Tuning a minibinder along a strand of a Rhizobiaceae serine hydrolase

The starting design was a 71-residue minibinder that laid its fourth strand against a strand of the target, a serine hydrolase from Rhizobiaceae, with its first helix and the following loop alongside. Nothing was measured in a lab: the structures and every outcome were computed.

Target sequence: MPAGRVTDRFDALSRELANGRSTACIVLRHHTPVFAWGDAGRPSSVASVRKSLIGALYGIHVAEGRIDPDATLAGIGLDDRLGLTALEKTATIRDLLSARSGVYHPSVHDTQRGRPARGAHPPGTHWFYNNWDFNALGAIFNRLTGADLFEAFAERIAGPLGMQDFHTGDCRYQHGPESLHPVYKMRLSARDLARFGQLYLNGGAWLGRRILDRDWIAESTRSHSPLGGGRGYGYLWWTAEPHAPGDALSVDTAIYYASGYGGQYIVVVPDLDAVVVHRAANVDNGIDHAAMGRLLSLAIKALREEDR

Starting design: MITFYKAGDSSAIQLSDTEFIVFWKGSYFEIRAEEGKTAKEVLKNFLRSEYEDELSESELDDMAEEFIRGA

Co-folded model of the target and the binder:
Amino acid sequence: MPAGRVTDRFDALSRELANGRSTACIVLRHHTPVFAWGDAGRPSSVASVRKSLIGALYGIHVAEGRIDPDATLAGIGLDDRLGLTALEKTATIRDLLSARSGVYHPSVHDTQRGRPARGAHPPGTHWFYNNWDFNALGAIFNRLTGADLFEAFAERIAGPLGMQDFHTGDCRYQHGPESLHPVYKMRLSARDLARFGQLYLNGGAWLGRRILDRDWIAESTRSHSPLGGGRGYGYLWWTAEPHAPGDALSVDTAIYYASGYGGQYIVVVPDLDAVVVHRAANVDNGIDHAAMGRLLSLAIKALREEDR
Amino acid sequence: MITFYKAGDSSAIQLSDTEFIVFWKGSYFEIRAEEGKTAKEVLKNFLRSEYEDELSESELDDMAEEFIRGA
């Protein structure tokens, strides 16, 4: 049985996937699979890709008026184990979505690398990829909506998109002594992640139905925090202009992407009307941005050849 | 009915047919399982995830069964 598409334009991509630690790859063009490799239906940990998934839940609930992105932590009544300062409590949900909260409280699953001292930057003034922000967004969602994050994802996103491999029982909250706000861990298959990327590429529409507002997607996937040289961060999405410098995932066209430890990616390529999903073994260091950039360039080359 | 499970230094509490808390390696985890899953199935899924899919089904069965026997 062939492992992927039989056409020779994807052969180079197939060889590179087989040469490394990749477990699945899917390329969608015009909402249609044009390449599939590996075990596309097997759920596995998505690592930090989960952050982009909850970004969509936020967009849905903002549009419904259940979440105000300009609400402050003080207004929500959110605190944490060490006590948040009055300054920290001026952070808004929008600040957390863009990783600019200025709240450098310890987090569950704390990496510690490069985190500023508490109080070093007022909310809204400094970008830092801060697990506290991301964990707090899960807790805030549950508090403000009265729902469970995973059940809301199942109802509002996975169900409507037909995510056949998604099960809430594969998800879990991890608690720890560092913070009151747990990590929300999720497992999804490559084909279900491809559906999620396609939702964003479609501007929030799915089979004629509005799932997510077009304006939320536009705001989420543009840079609110320029990181130098055409790199950026939106609301829980990375952005890269064409030919962005060295340590970003970048190719010869603009992209936005979700990225997770070990080589988990959803890459949206708007100019080509394409989504590329990559999965890798979540042990060892998997693949890095340079390797993913090479895979993505091979996929883009194949897509451009199809245009003829 | 609440059911308790123990495996060495780890433990789990089943609060309902679908609600589990697992104490493991200094953390605790909340899981909301699908209807109709057995405790063994839920614990296997948890272990599969925590070992990053590196364990065989036989290894997962043995580890989950240790919890069940400790009930």
């Amino acid at each position: 049985m062939p492992a992927g598409r039989v056409t020779d334009r994807f052969d180079a991509l197939s060889r590179e996937l087989a040469n490394g630690r990749s477990t699945a790859c899917i390329v969608l063009r015009h909402h249609t699979p044009v390449f599939a490799w590996g075990d596309a239906g097997r759920p596995s940990s998505v690592a930090s890709v989960r952050k982009s998934l909850i970004g969509a839940l936020y967009g849905i609930h903002v549009a419904e008026g259940r979440i105000d992105p300009d609400a402050t932590l003080a207004g929500i009544g959110l605190d944490d184990r060490l006590g948040l300062t009055a300054l920290e409590k001026t952070a808004t949900i929008r600040d957390l979505l863009s990783a600019r909260s200025g709240v450098y409280h310890p987090s569950v699953h704390d990496t510690q690398r490069g985190r500023p001292a508490r109080g070093a930057h007022p909310p809204g003034t400094h970008w830092f990829y801060n697990n506290w922000d991301f964990n707090a967004l899960g807790a805030i969602f549950n508090r403000l909506t009265g729902a469970d994050l995973f059940e809301a994802f199942a109802e509002r996103i996975a169900g409507p998109l037909g995510m056949q491999d998604f099960h809430t029982g594969d998800c879990r909250y991890q608690h720890g002594p560092e913070s009151l706000h747990p990590v929300y861990k999720m497992r999804l298959s490559a084909r279900d992640l491809a559906r999620f990327g396609q939702l964003y590429l479609n501007g929030g529409a799915w089979l004629g139905r509005r799932i997510l507002d077009r304006d939320w997607i536009a705001e989420s996937t543009r840079s609110h925090s320029p990181l130098g040289g055409g790199r950026g961060y939106g609301y829980l999405w990375w952005t890269a202009e064409p030919h962005a410098p060295g340590d970003a995932l970048s190719v010869d066209t603009a992209i936005y992407y979700a990225s997770g430890y070990g080589g988990q990616y959803i890459v949206v390529v708007p100019d080509l009307d394409a989504v590329v999903v990559h999965r890798a073994a979540n042990v060892d260091n998997g693949i890095d941005h340079a390797a993913m950039g090479r895979l993505l360039s091979l996929a883009i080359k194949a897509l451009r050849e199809e245009d003829r | 009915m609440i059911t308790f499970y123990k495996a060495g230094d780890s433990s789990a509490i089943q609060l309902s047919d679908t609600e589990f808390i697992v104490f493991w390696k200094g953390s605790y985890f909340e899981i909301r399982a699908e209807e109709g899953k057995t405790a063994k199935e839920v614990l296997k899924n948890f272990l599969r995830s925590e070992y990053e899919d590196e364990l065989s089904e036989s290894e997962l069965d043995d580890m989950a069964e240790e919890f069940i026997r400790g009930a």

Binder Y28 and E30 made backbone hydrogen bonds to target H175 and Y173, respectively, while binder F29 and F46 packed against target R172. Salt bridges ran from binder R32 to target E151, from binder E50 to target R172 and K185, and from binder D53 to target R42 and R187. All mutations below were in the binder, each variant built on and compared with the incumbent, the best design up to that point.

S27N+N45P+D53A was predicted to bind far more weakly than the starting design. It had no reliable docked position, so its contacts could not be read. Originally, S27 hydrogen-bonded to target Q174, N45 to target D170, and D53 paired with target arginines. Proline tends to disrupt a helix and alanine cannot form a salt bridge, but the blame could not be divided.

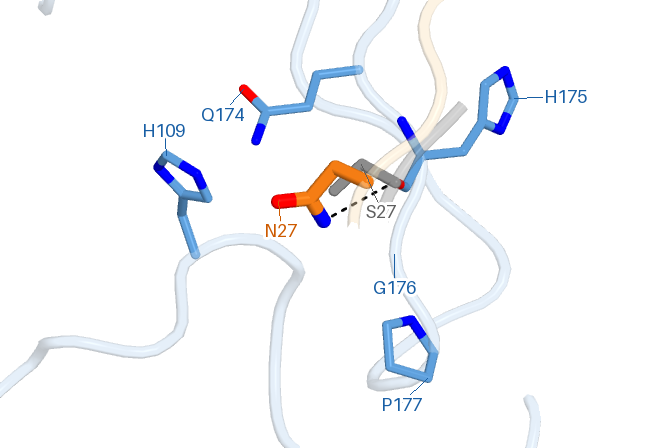
S27N near target H109, Q174, H175, G176 and P177, with the old side chain gray, the new one orange and target residues blue. Only one of the repeated predictions is pictured each time, with dashes for its possible hydrogen bonds; some don't hold up in repeat predictions, and the text doesn't count them.

I31Y fell far below the incumbent in predicted binding. I31, on the pairing strand, only grazed target G169, C171 and R172. Tyrosine packed against R172, but binder E34 lost its hydrogen bonds to the backbone of target T168 and G169. The ring may have been too bulky to let the neighboring loop settle.

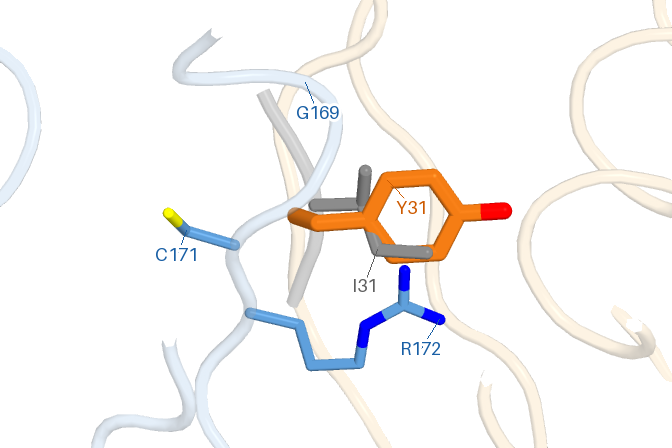
I31Y beside target G169, C171 and R172.

Y28R+E52I made the binder much less sticky in the model. Arginine kept the backbone pairing and packing with target H175 and added a hydrogen bond to it. In the loop, isoleucine gave up the hydrogen bond and packing that E52 had with target N282. A greasy residue may suit that polar spot poorly, although losing the aromatic ring at 28 could also have mattered.

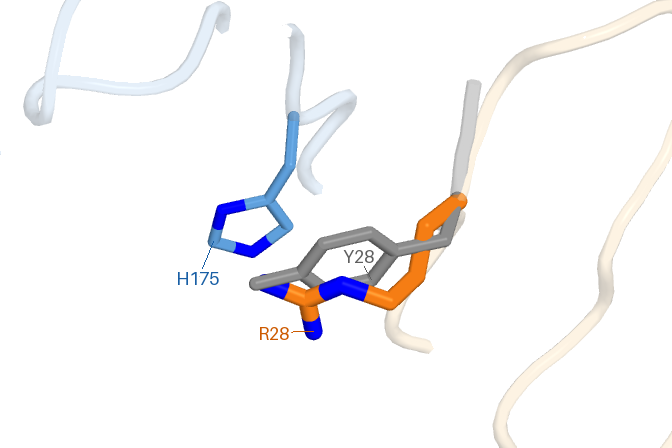
Y28R next to target H175.

E30T+E34D came out as a probably better binder and became the incumbent. Threonine kept the backbone bond to target Y173 and the hydrogen bond and packing with H175, though it no longer packed on Y173. The shorter aspartate held the backbone of target G169 but let go of H167 and T168. Contacts alone did not explain the gain; threonine's preference for strands may have helped, but neither mutation was tested alone.

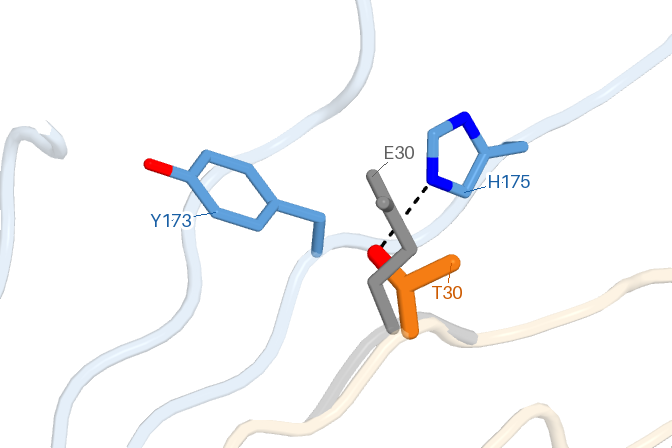
E30T with target Y173 and H175.

T30W+E54W was expected to bind far more weakly than the new incumbent. W30 kept the backbone pairing and packed on target Y173, but lost the hydrogen bond and packing with H175. W54, in the loop, still lay against target V283 and added a bond to the backbone of N282. Losing H175 was a plausible cause, as was the bulk of either tryptophan.

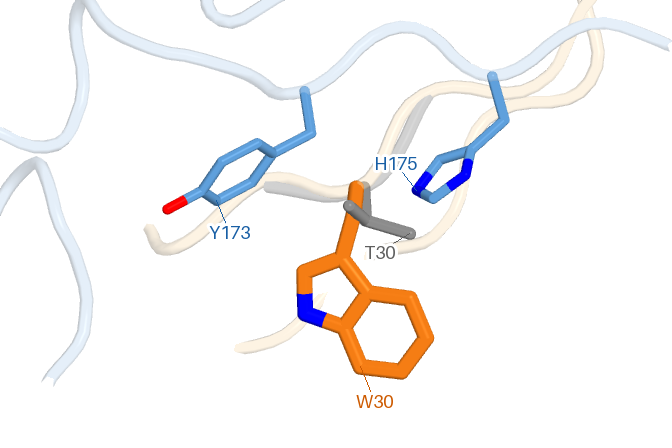
T30W with target Y173 and H175.

D34E+N45Q+E50G badly underperformed the incumbent in the prediction. E34 reached target H167 and T168 in place of G169, and Q45 kept the bond to target D170 but lost the one to the G169 backbone. G50 gave up the salt bridge to target R172. Glycine also destabilizes helices, making it a reasonable suspect, though not an isolated one.

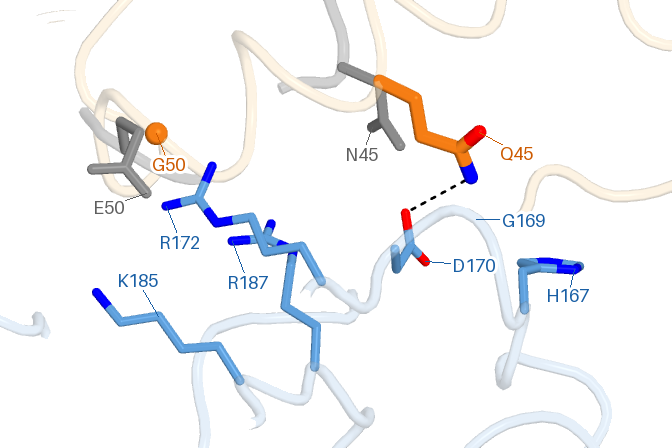
N45Q and E50G among target H167, G169, D170, R172, K185 and R187.

R48K left the modelled binder about as sticky as before and was not kept. Either side chain at this helix position merely brushed target R187, and the charge was unchanged. Binder E54 came off target V283 at no evident cost.

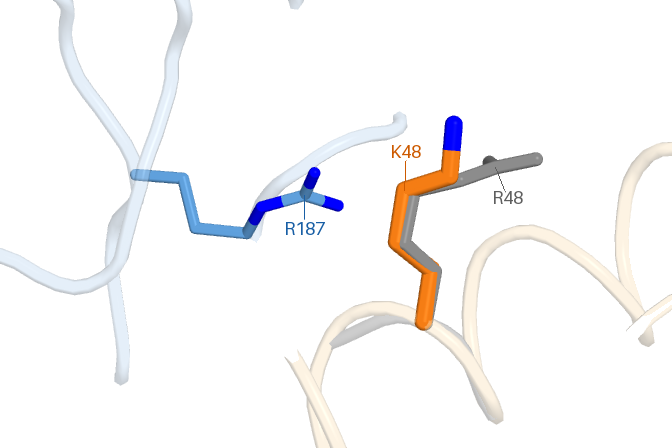
R48K near target R187.

S49A was scored as a likely better binder and took over as incumbent. Serine had hydrogen-bonded to target R187, whereas alanine packed against it. Binder E50 also regained its salt bridge to target K185, and binder E52 moved from target S45 back to N282. Alanine favors helices and can rest against the hydrocarbon stretch of an arginine, so it may have seated this helix better.

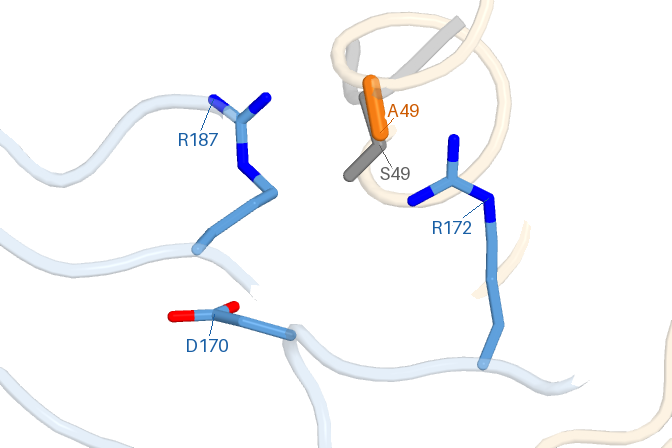
S49A with target D170, R172 and R187.

I31Q was predicted to bind far more weakly than the incumbent. Where isoleucine had made only glancing contact, glutamine hydrogen-bonded to the backbone of target G169 and packed on R172. As with tyrosine, added contact came with a worse result. Perhaps isoleucine's branched, nonpolar shape supported the binder's own strand and core.

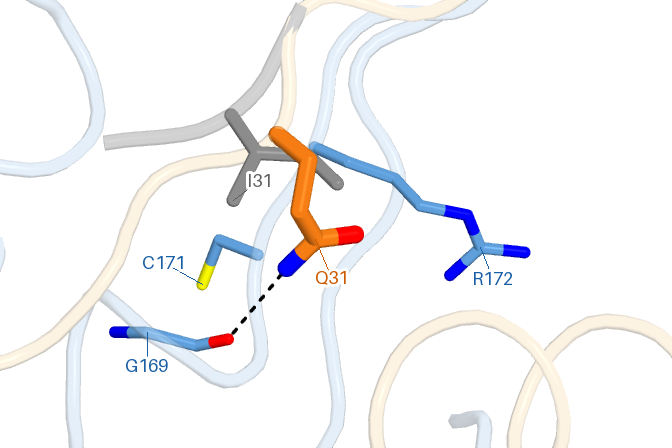
I31Q beside target G169, C171 and R172.

R32K matched the incumbent in computed binding, so it was not adopted here. Lysine formed the same salt bridge from the strand to target E151, suggesting that either positive side chain would serve.

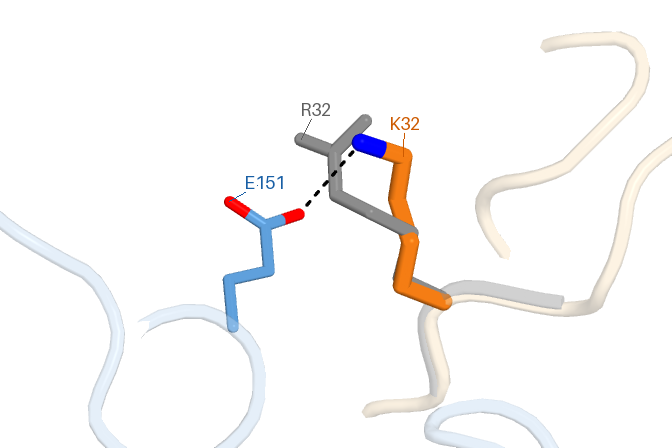
R32K facing target E151.

T30L made the modelled binder much less sticky. Leucine preserved the backbone bond to target Y173 and the packing on H175, but could not hydrogen-bond to the histidine, and binder R32 lost its bridge to target E151. Glutamate and threonine both made that H175 bond, while tryptophan and leucine did not, which pointed to a need for a polar group here.

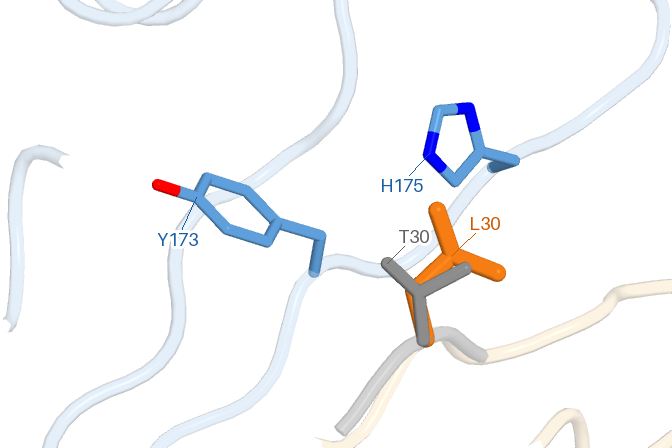
T30L with target Y173 and H175.

E52D+D53V was probably a far worse binder, and the model could not place it with confidence. In the incumbent, E52 bonded to target N282 and D53 formed salt bridges with target R42 and R187. Valine removed the charge facing those arginines. This echoed the variant containing D53A, although both carried other mutations.

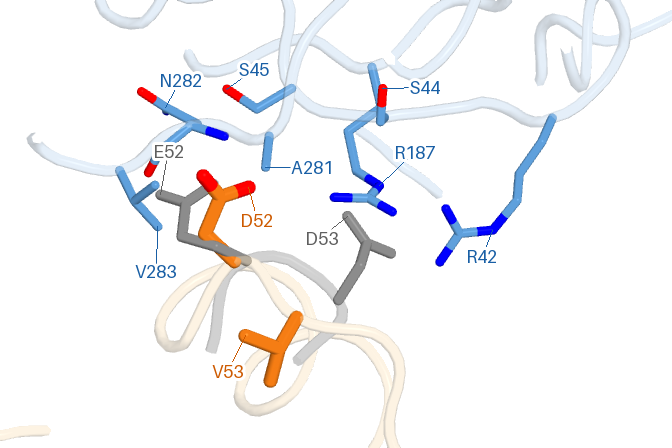
E52D and D53V, laid onto the earlier design's pose, near target R42, S44, S45, R187, A281, N282 and V283.

V22I+R32K+E52N was expected to bind more strongly and became the incumbent. Position 22, on the third strand, had no consistent target contact with either residue. K32 kept the bridge to target E151, N52 only skimmed target N282 where glutamate had bonded to it, and binder I31 now packed on target R172. Since R32K alone had been neutral, the gain may have come from internal packing at 22 or the loop change at 52, but the contacts did not settle it.

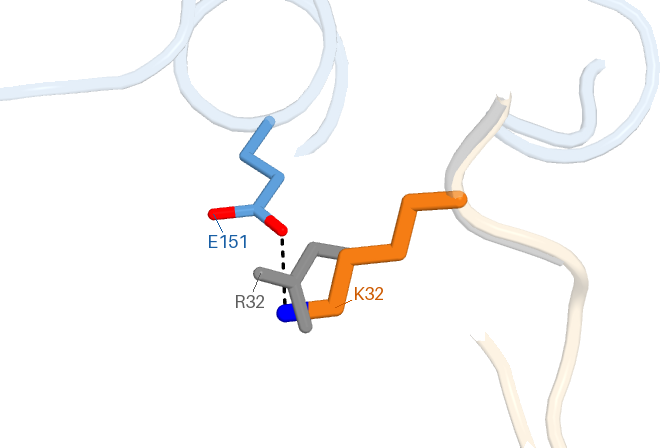
R32K facing target E151.

E54Q was level with the incumbent in predicted binding and was not kept. Glutamine packed against target V283, which glutamate had hardly reached, and binder N52 packed on target N282. These extra loop contacts apparently counted for little.

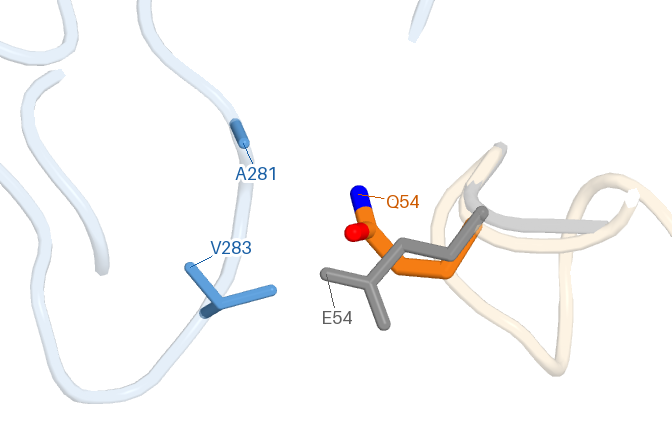
E54Q near target A281 and V283.

The best design overall thus carried V22I+E30T+R32K+E34D+S49A+E52N. It had a confidently modelled interface and was predicted to bind far better than the start.

Final design: MITFYKAGDSSAIQLSDTEFIIFWKGSYFTIKADEGKTAKEVLKNFLRAEYNDELSESELDDMAEEFIRGA

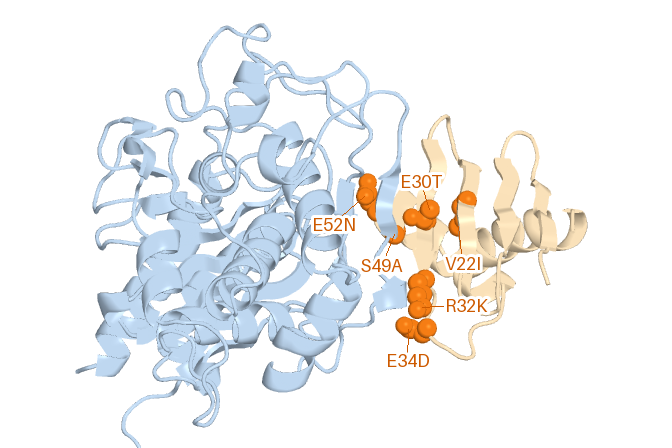
The final complex, with the target pale blue, the binder pale orange and side chains that differ from the start as orange spheres.

For this target, the predictions favor backbone pairing from binder positions 28 and 30 to target H175 and Y173, with a polar side chain such as threonine at 30 to bond with H175. Along that strand, they favor isoleucine at 31 and either lysine or arginine at 32 for target E151. The best design also held target G169 and D170 with short polar residues, D34 and N45, and set F29 and F46 against target R172, though those phenylalanines were never varied.

On the helix side, the predictions favor alanine at 49 against target R187 and, less directly, acids at 50 and 53 facing target R172, K185 and R187. Positions 48 and 54 tolerated conservative swaps. They argue against nonpolar residues at 30, tyrosine or glutamine at 31 and, on the evidence of combined mutations only, proline or glycine in the helix and loss of the charge at 53.